The surface to keep in mind today is the edge of a β-strand and the side of a neighbouring helix, on an Ig-like domain-containing protein from Agaricineae. A 94-residue minibinder covers this patch and reaches toward the target's C-terminal tail. Every structure and binding outcome here comes from prediction, and none has been measured.

Here is the target: MAGVANLFIRMRRLEESTVGKQDHTVISSGEPRTQPGVKEGCNTRDQVSVEWIDNFTCVGGVNVATLLRASRTALLERVFTLGANALLNEQWECTISGPKPVHNGAYKVQVRYLADATHSTAADPHKPVALDQAKGVPGLMTITKRGGY

And here is the starting binder: ENRYFIPFEGNRLTFFEFRGDDDGDFEPVLRLSVDIKDEEDVERFVRRLLRLAESLGKKSPRFRRAFRRFLRFLRKHGFDLDKFDLDDLLDDDQ

Structure prediction before any mutation:
Amino acid sequence: MAGVANLFIRMRRLEESTVGKQDHTVISSGEPRTQPGVKEGCNTRDQVSVEWIDNFTCVGGVNVATLLRASRTALLERVFTLGANALLNEQWECTISGPKPVHNGAYKVQVRYLADATHSTAADPHKPVALDQAKGVPGLMTITKRGGY
Amino acid sequence: ENRYFIPFEGNRLTFFEFRGDDDGDFEPVLRLSVDIKDEEDVERFVRRLLRLAESLGKKSPRFRRAFRRFLRFLRKHGFDLDKFDLDDLLDDDQ
Repeated sequence: MAGVANLFIRMRRLEESTVGKQDHTVISSGEPRTQPGVKEGCNTRDQVSVEWIDNFTCVGGVNVATLLRASRTALLERVFTLGANALLNEQWECTISGPKPVHNGAYKVQVRYLADATHSTAADPHKPVALDQAKGVPGLMTITKRGGY
Repeated sequence: ENRYFIPFEGNRLTFFEFRGDDDGDFEPVLRLSVDIKDEEDVERFVRRLLRLAESLGKKSPRFRRAFRRFLRFLRKHGFDLDKFDLDDLLDDDQ
């Protein structure tokens, strides 16, 4: 039990104190956005707030749009498992750290993808919101690790 | 090996999933949350977790343990769990 509580406290500290303490870049989608037609197709008030957090290690560059597509796909897979099929109020934040010589010039990239999961008759567009904000690091990205370490 | 935590604080139920890193720390992977206004909201959340359990919990003893703790917490606080089919999920004699 103490170990689980410590995880919760560490997660809160990471969310509250990451910005401004390290040499890193934060890119965000801005205000929440809902794809056209999704809200009009909703036939239930049942919503669950969801956040998917993806950690990538990248070399060569960082293609944020590609990482966002991968993260949104993973989020949507979990949303289907919950019995929902649609996302409202989507937004994301991407934090890029590095490159650092001790990491062989790798970038550490965290994607936070948030939405309200629900059910809608509208087809999902399979596309993250605000891709015009998805500016990364130039180069040919290779993802050497996804998740964990 | 992921870890799971289902706190109920104030009017808010949250499900956390964490993944371990090589330093022995855990990083968050998934957060699900709902604001609870009535017992129907709790019931819906439990049903969503049961669906997630079908996908994850049969292969994850840690998820099953966290979910059992959460269900015992609900029962202790007066929620009626008899209307759910929990036998397969709560069978931990294996």

The binder's third strand pairs with the target strand, with backbone hydrogen bonds joining binder V29, R31 and S33 to target I53, E51 and S49. The binder's first helix lies near target D46, R78 and L82. We compare each mutant with the reference, meaning the best design up to that point.

## Mutant 1: L30F

We begin with L30F, and predicted binding to the target is enhanced. On the binder's third strand, the leucine rests against target W52 and R78. Phenylalanine keeps both partners and also reaches target V50. Nearby, binder R31 gains a hydrogen bond to target S49, and binder L32 meets target V48. The larger, flat ring probably fills the space between the target's strand and helix more fully. This mutant becomes the reference.

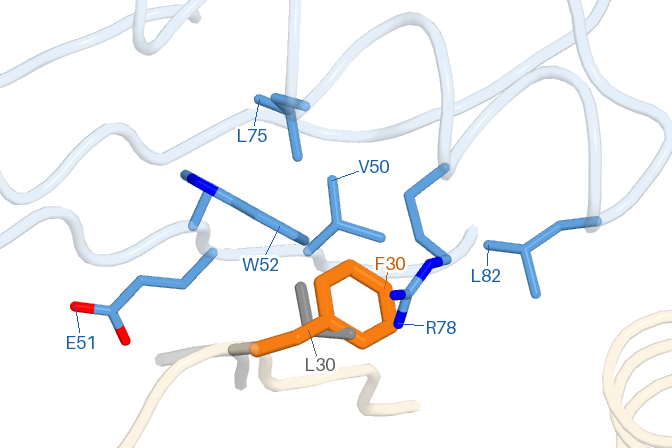
L30F among target V50, W52, R78 and L82, with the old side chain in gray, the new one in orange and target residues in blue. The close-ups each come from a single predicted structure, whose polar contacts are dashed; only those that persist from model to model count as bonds in the text.

## Mutant 2: D21H

Introducing D21H into the binder keeps its predicted affinity about the same. This second-strand aspartate only grazes target Y149, while histidine lies against target G148. Binder E27 also picks up target G147, and binder F30 picks up target L75. The added contacts bring no clear advantage, so we keep D21.

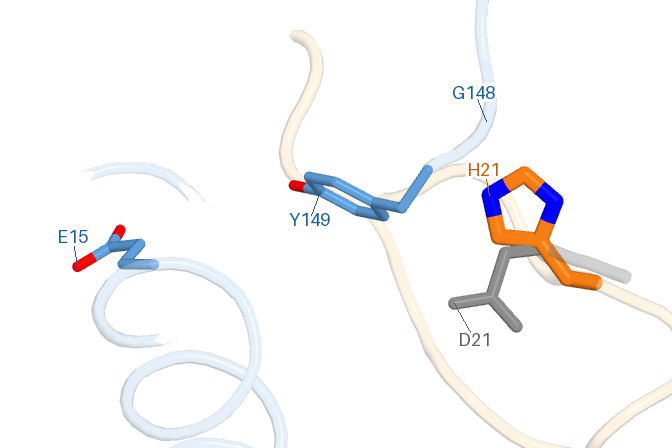
D21H with target E15, G148 and Y149.

## Mutant 3: D22T

Set against the reference, D22T is computed to be roughly equivalent. The aspartate, in a binder loop, forms a salt bridge with target K145. Threonine has no charge and finds no lasting partner on the target. The bridge seems to be worth little, as is common for charge pairs exposed to water. The reference stands.

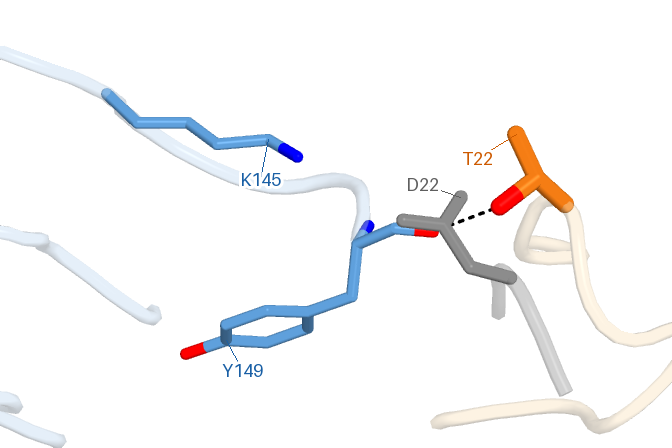
D22T with target K145 and Y149.

## Mutant 4: D22R

The prediction flags D22R as possibly neutral for affinity. Reversing the charge again removes the bridge to target K145, and the arginine settles on nothing else, while binder F30 gains contact with target L82. Both substitutions suggest that this loop charge is dispensable, and neither is carried forward.

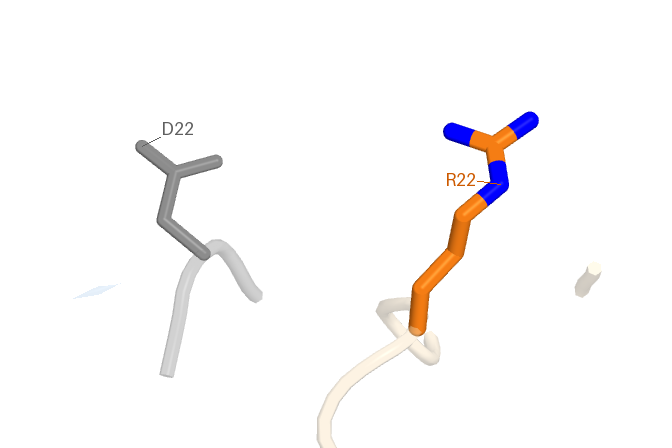
D22R, with the old binder laid onto the new pose and no target residue near enough to draw.

## Mutant 5: L52I

My reading of the prediction is that L52I leaves binding essentially unchanged. On the binder's first helix, leucine and isoleucine both lean on target L82, so that greasy contact appears to tolerate a change in branching. Elsewhere, binder D25 gains a salt bridge with target R10. We stay with leucine.

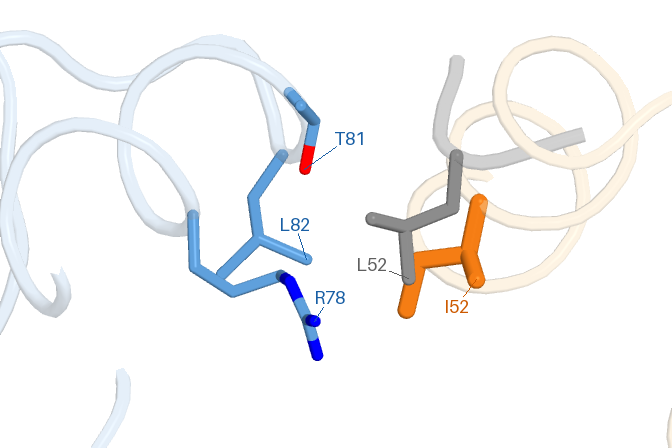
L52I beside target R78, T81 and L82.

## Mutant 6: E9D

If E9D is introduced, the predicted verdict for binding is no real change. Neither glutamate nor the shorter aspartate holds on to the target from this loop. Binder V34 gains contact with target V48 and binder F5 loses target V4, with no evident net effect. The mutation is set aside.

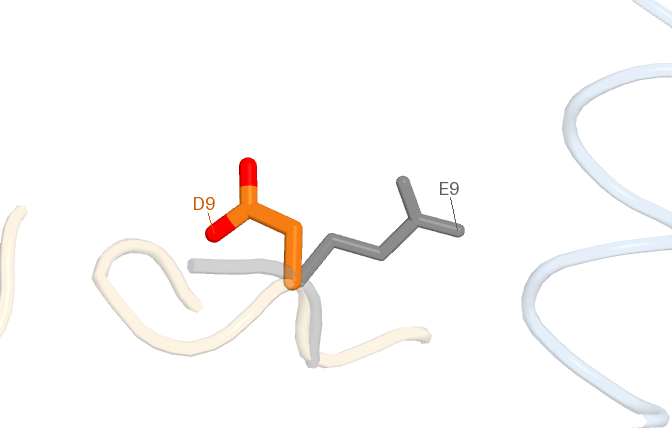
E9D, with the old binder superimposed on the new pose and no target residue within drawing range.

## Mutant 7: F30N

With F30N, predicted binding to the target is severely diminished. The phenylalanine sits against target V50, W52 and R78. With asparagine there, the binder cannot be placed reliably on the target, so I have no new contacts to describe. The likely reason is that a small polar amide cannot replace a broad hydrophobic ring. That fits the order at this position, with phenylalanine ahead of leucine and asparagine far behind phenylalanine. We keep F30.

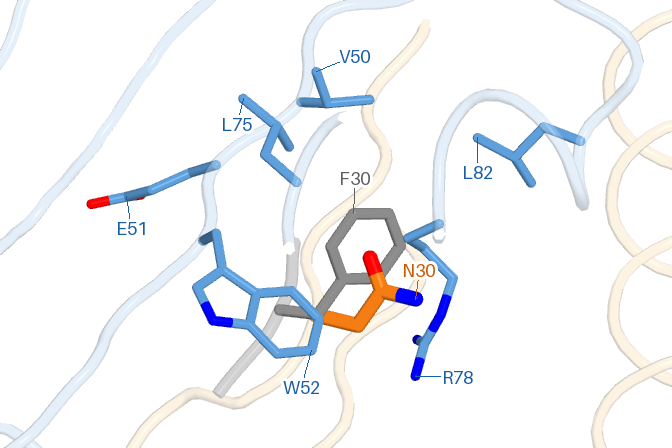
F30N laid onto the earlier design's pose, among target V50, W52, R78 and L82.

## Mutant 8: F5M

Putting F5M into the binder maintains about the same modelled affinity. On the first strand, phenylalanine touches target V4, whereas the flexible methionine touches target L7. One hydrophobic contact is traded for another, apparently at similar value, and the reference holds.

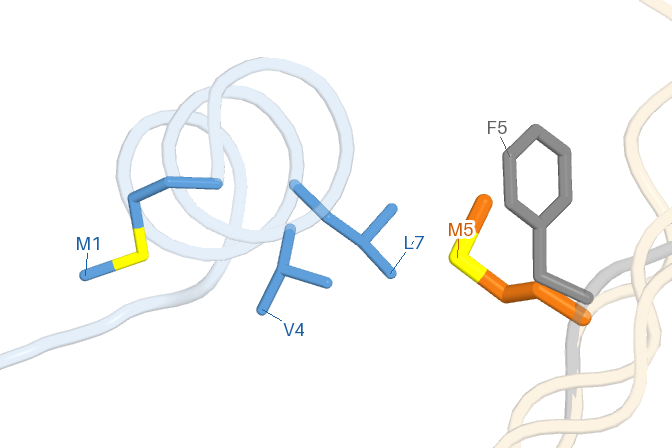
F5M near target M1, V4 and L7.

## Mutant 9: F5L

Compared with the reference, F5L comes out about level in the prediction. Leucine gives up the contact with target V4 and makes no consistent replacement. Since all three side chains fare alike, I infer that binder position 5 contributes little to the interface. Phenylalanine stays.

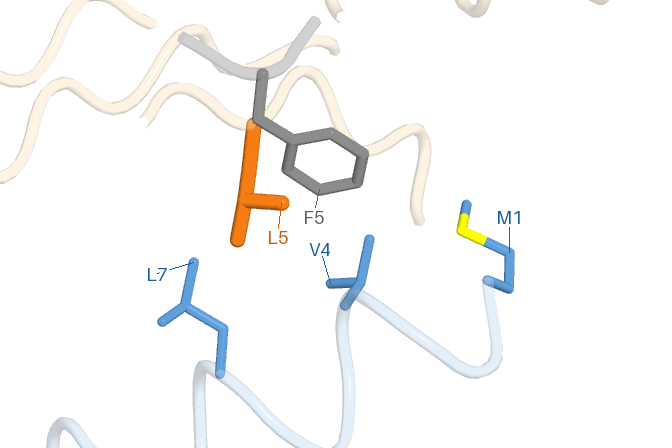
F5L near target M1, V4 and L7.

## Mutant 10: L32Q

The computed call on L32Q is that it may do nothing to affinity. This third-strand leucine touches target V48, V50 and L82, and glutamine retains only L82. Binder R48 also loses its hydrogen bond to the backbone of target L82. Meanwhile, binder F30 gains target L75 and L82, and binder E27 gains target G147.

You might expect a polar group in this greasy spot to be costly. The gains may compensate, but the contacts don't settle the matter. We retain L32.

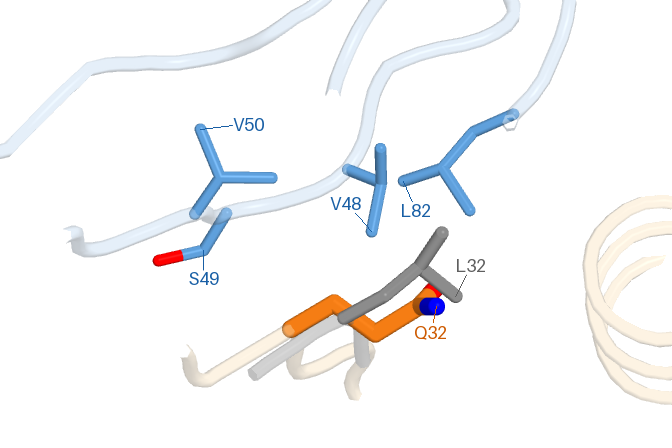
L32Q with target V48, S49, V50 and L82.

## Mutant 11: D25L

Going by the prediction, I expect D25L to leave binding much as it is. In the reference, this third-strand aspartate just brushes target M11. Leucine, although hydrophobic, makes no stable contact with that methionine or any other target residue. Binder F30 adds target L82, but the reference is unchanged.

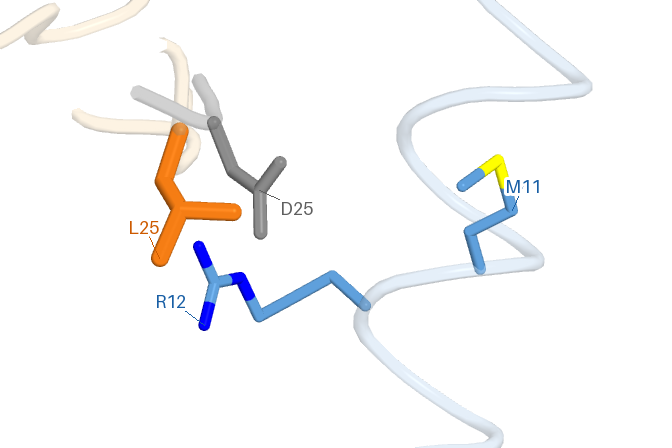
D25L near target M11 and R12.

## Mutant 12: E9A

With E9A in place, the modelled verdict is no appreciable change in binding. Trimming this loop residue to a methyl group removes its charge, and it has no persistent target contact before or after. Together with E9D, this suggests that neither length nor charge matters much here. We keep E9.

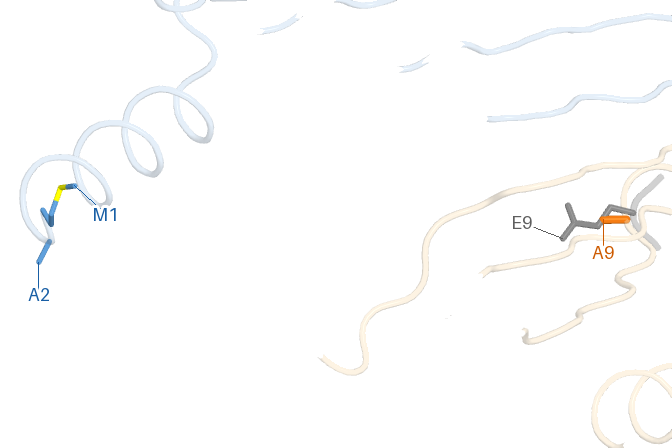
E9A near target M1 and A2.

## Mutant 13: R19M

In mutant R19M, predicted binding is preserved. The second-strand arginine lies against target G147, and methionine covers both G147 and G148. Binder F16 gains target M11, while binder V29 loses its packing against target W52. A long uncharged side chain seems to serve as well as arginine beside these glycines. The mutation is not adopted.

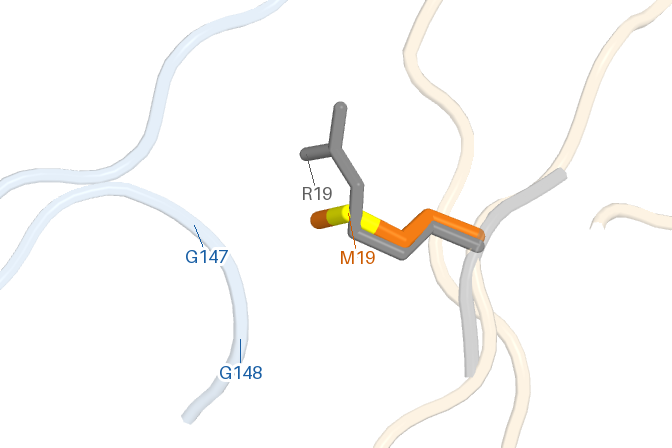
R19M beside target G147 and G148.

## Mutant 14: R44A

Introducing R44A leaves the binder's computed affinity about where it is. From the first helix, arginine rests on target D46, which alanine hardly reaches. Binder F30 gains target L82, and binder V34 gains target V48. Either the arginine adds little or these contacts offset its loss. The reference still carries L30F alone.

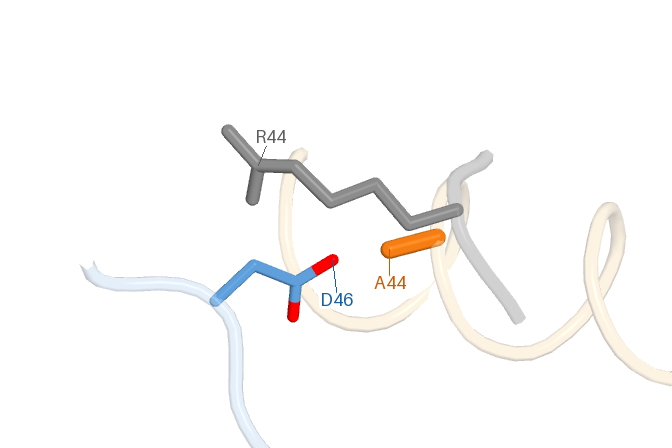
R44A with target D46.

## Mutant 15: R48M

Against the reference, R48M is predicted to bind better. This first-helix arginine makes a salt bridge with target D46, touches target V48 and donates a hydrogen bond to the backbone of target L82. Methionine gives up both polar interactions and nestles against V48 and L82. Binder V34 also gains target V48, while binder L32 loses target V50.

My interpretation is that this valine and leucine prefer a nonpolar neighbour, which covers them without the cost of drawing a charge out of water. L30F/R48M becomes the reference.

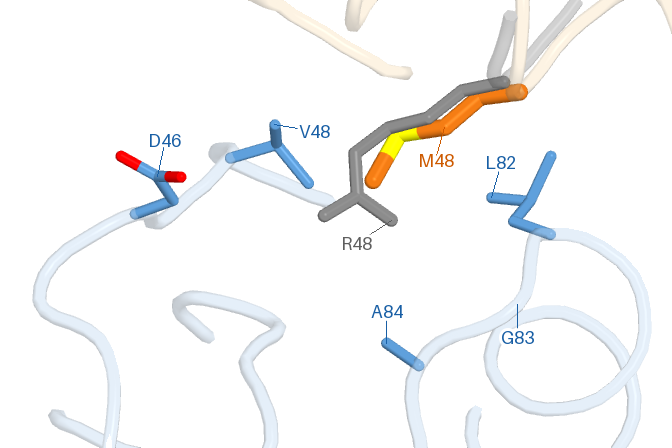
R48M among target D46, V48, L82 and G83.

## Mutant 16: V34K

For V34K, the prediction signals that affinity may be unaffected. The third-strand valine touches target V48. Lysine keeps that contact, plausibly through its hydrocarbon stem, and adds a hydrogen bond to the backbone of target Q47. Binder L52 shifts from target R78 to T81. The extra bond brings no clear benefit, and we keep V34.

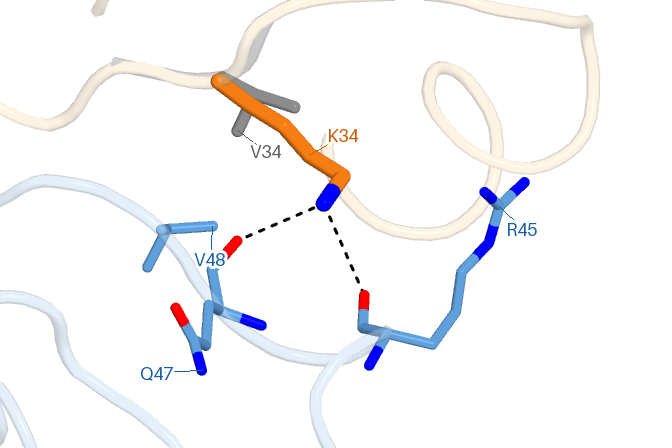
V34K with target R45, Q47 and V48.

## Mutant 17: L52F

My guess, from the modelled result, is that L52F leaves binding about the same. In the current reference, this helix leucine contacts target R78. Phenylalanine keeps R78 and adds target L82, along with a hydrogen bond between its backbone and that of target T81.

Elsewhere, binder E27, F30 and L32 gain target G147, L75 and V50, respectively, while binder R19 loses target G147 and binder V29 loses target W52. The larger ring seems to rearrange the fit without improving it, so L52 remains.

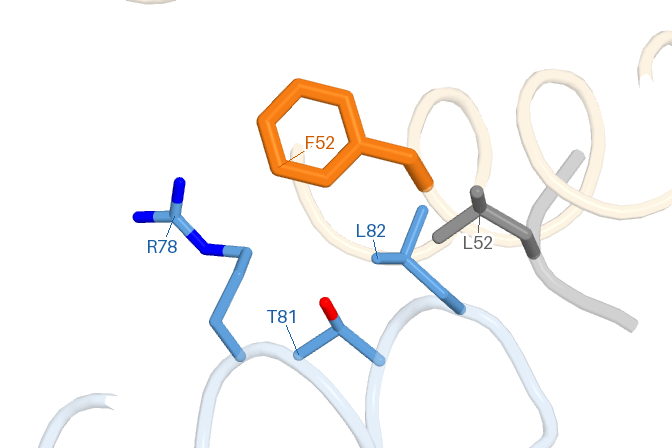
L52F beside target R78, T81 and L82.

## Mutant 18: D23E

If we introduce D23E, the expected verdict for binding is little or no change. Glutamate lengthens this loop side chain by a carbon and keeps its charge, but neither residue engages the target consistently. The reference stays as it is.

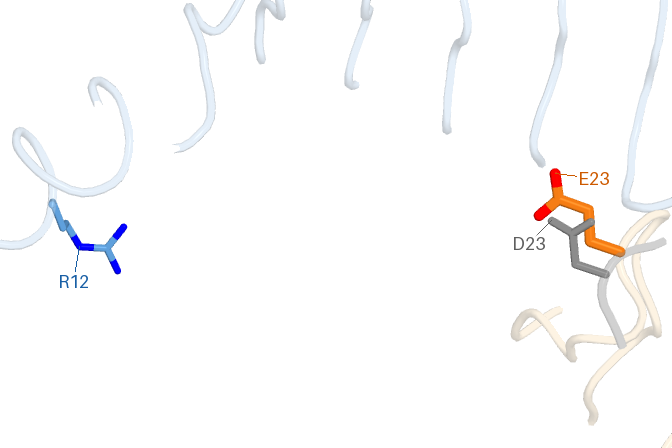
D23E near target R12.

## What this target wants

The best design overall is L30F/R48M, which is predicted to bind far better than the starting binder.

Here is its sequence: ENRYFIPFEGNRLTFFEFRGDDDGDFEPVFRLSVDIKDEEDVERFVRMLLRLAESLGKKSPRFRRAFRRFLRFLRKHGFDLDKFDLDDLLDDDQ

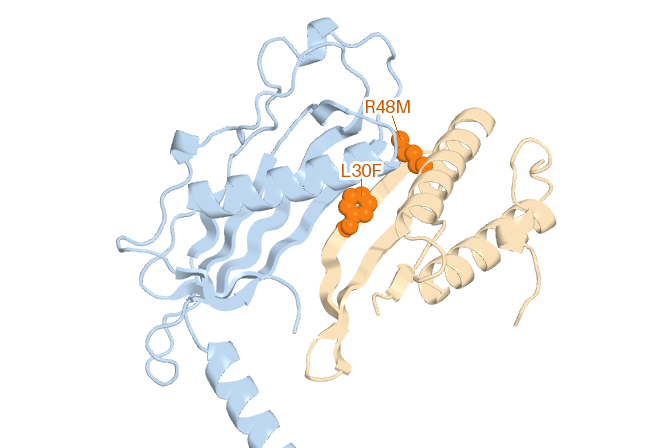
The whole final complex, with the target in pale blue, the binder in pale orange and the side chains changed by L30F/R48M as orange spheres.

The predictions favor a binder that pairs with the target's strand and covers the hydrophobic surface between that strand and the helix. Binder V29, R31 and S33 supply the backbone pairing. Position 30 does best with an aromatic ring, against target V50, W52, R78 and L82. Position 48 does better with nonpolar methionine than with arginine, against target V48 and L82.

Binder L32, V34 and L52 extend that cover, although each tolerates the substitutions tried. Salt bridges from binder E17 to target R78 and from binder R31 to target E51 flank it, but no mutant tests their worth.

The change to avoid, on this evidence, is a small polar residue such as asparagine at position 30. The predictions also give little reward for the changes made in the binder's loops or beside the target's tail, or for simply adding a hydrogen bond. They favor well-fitted hydrophobic side chains at binder positions 30 and 48, next to an intact strand pairing.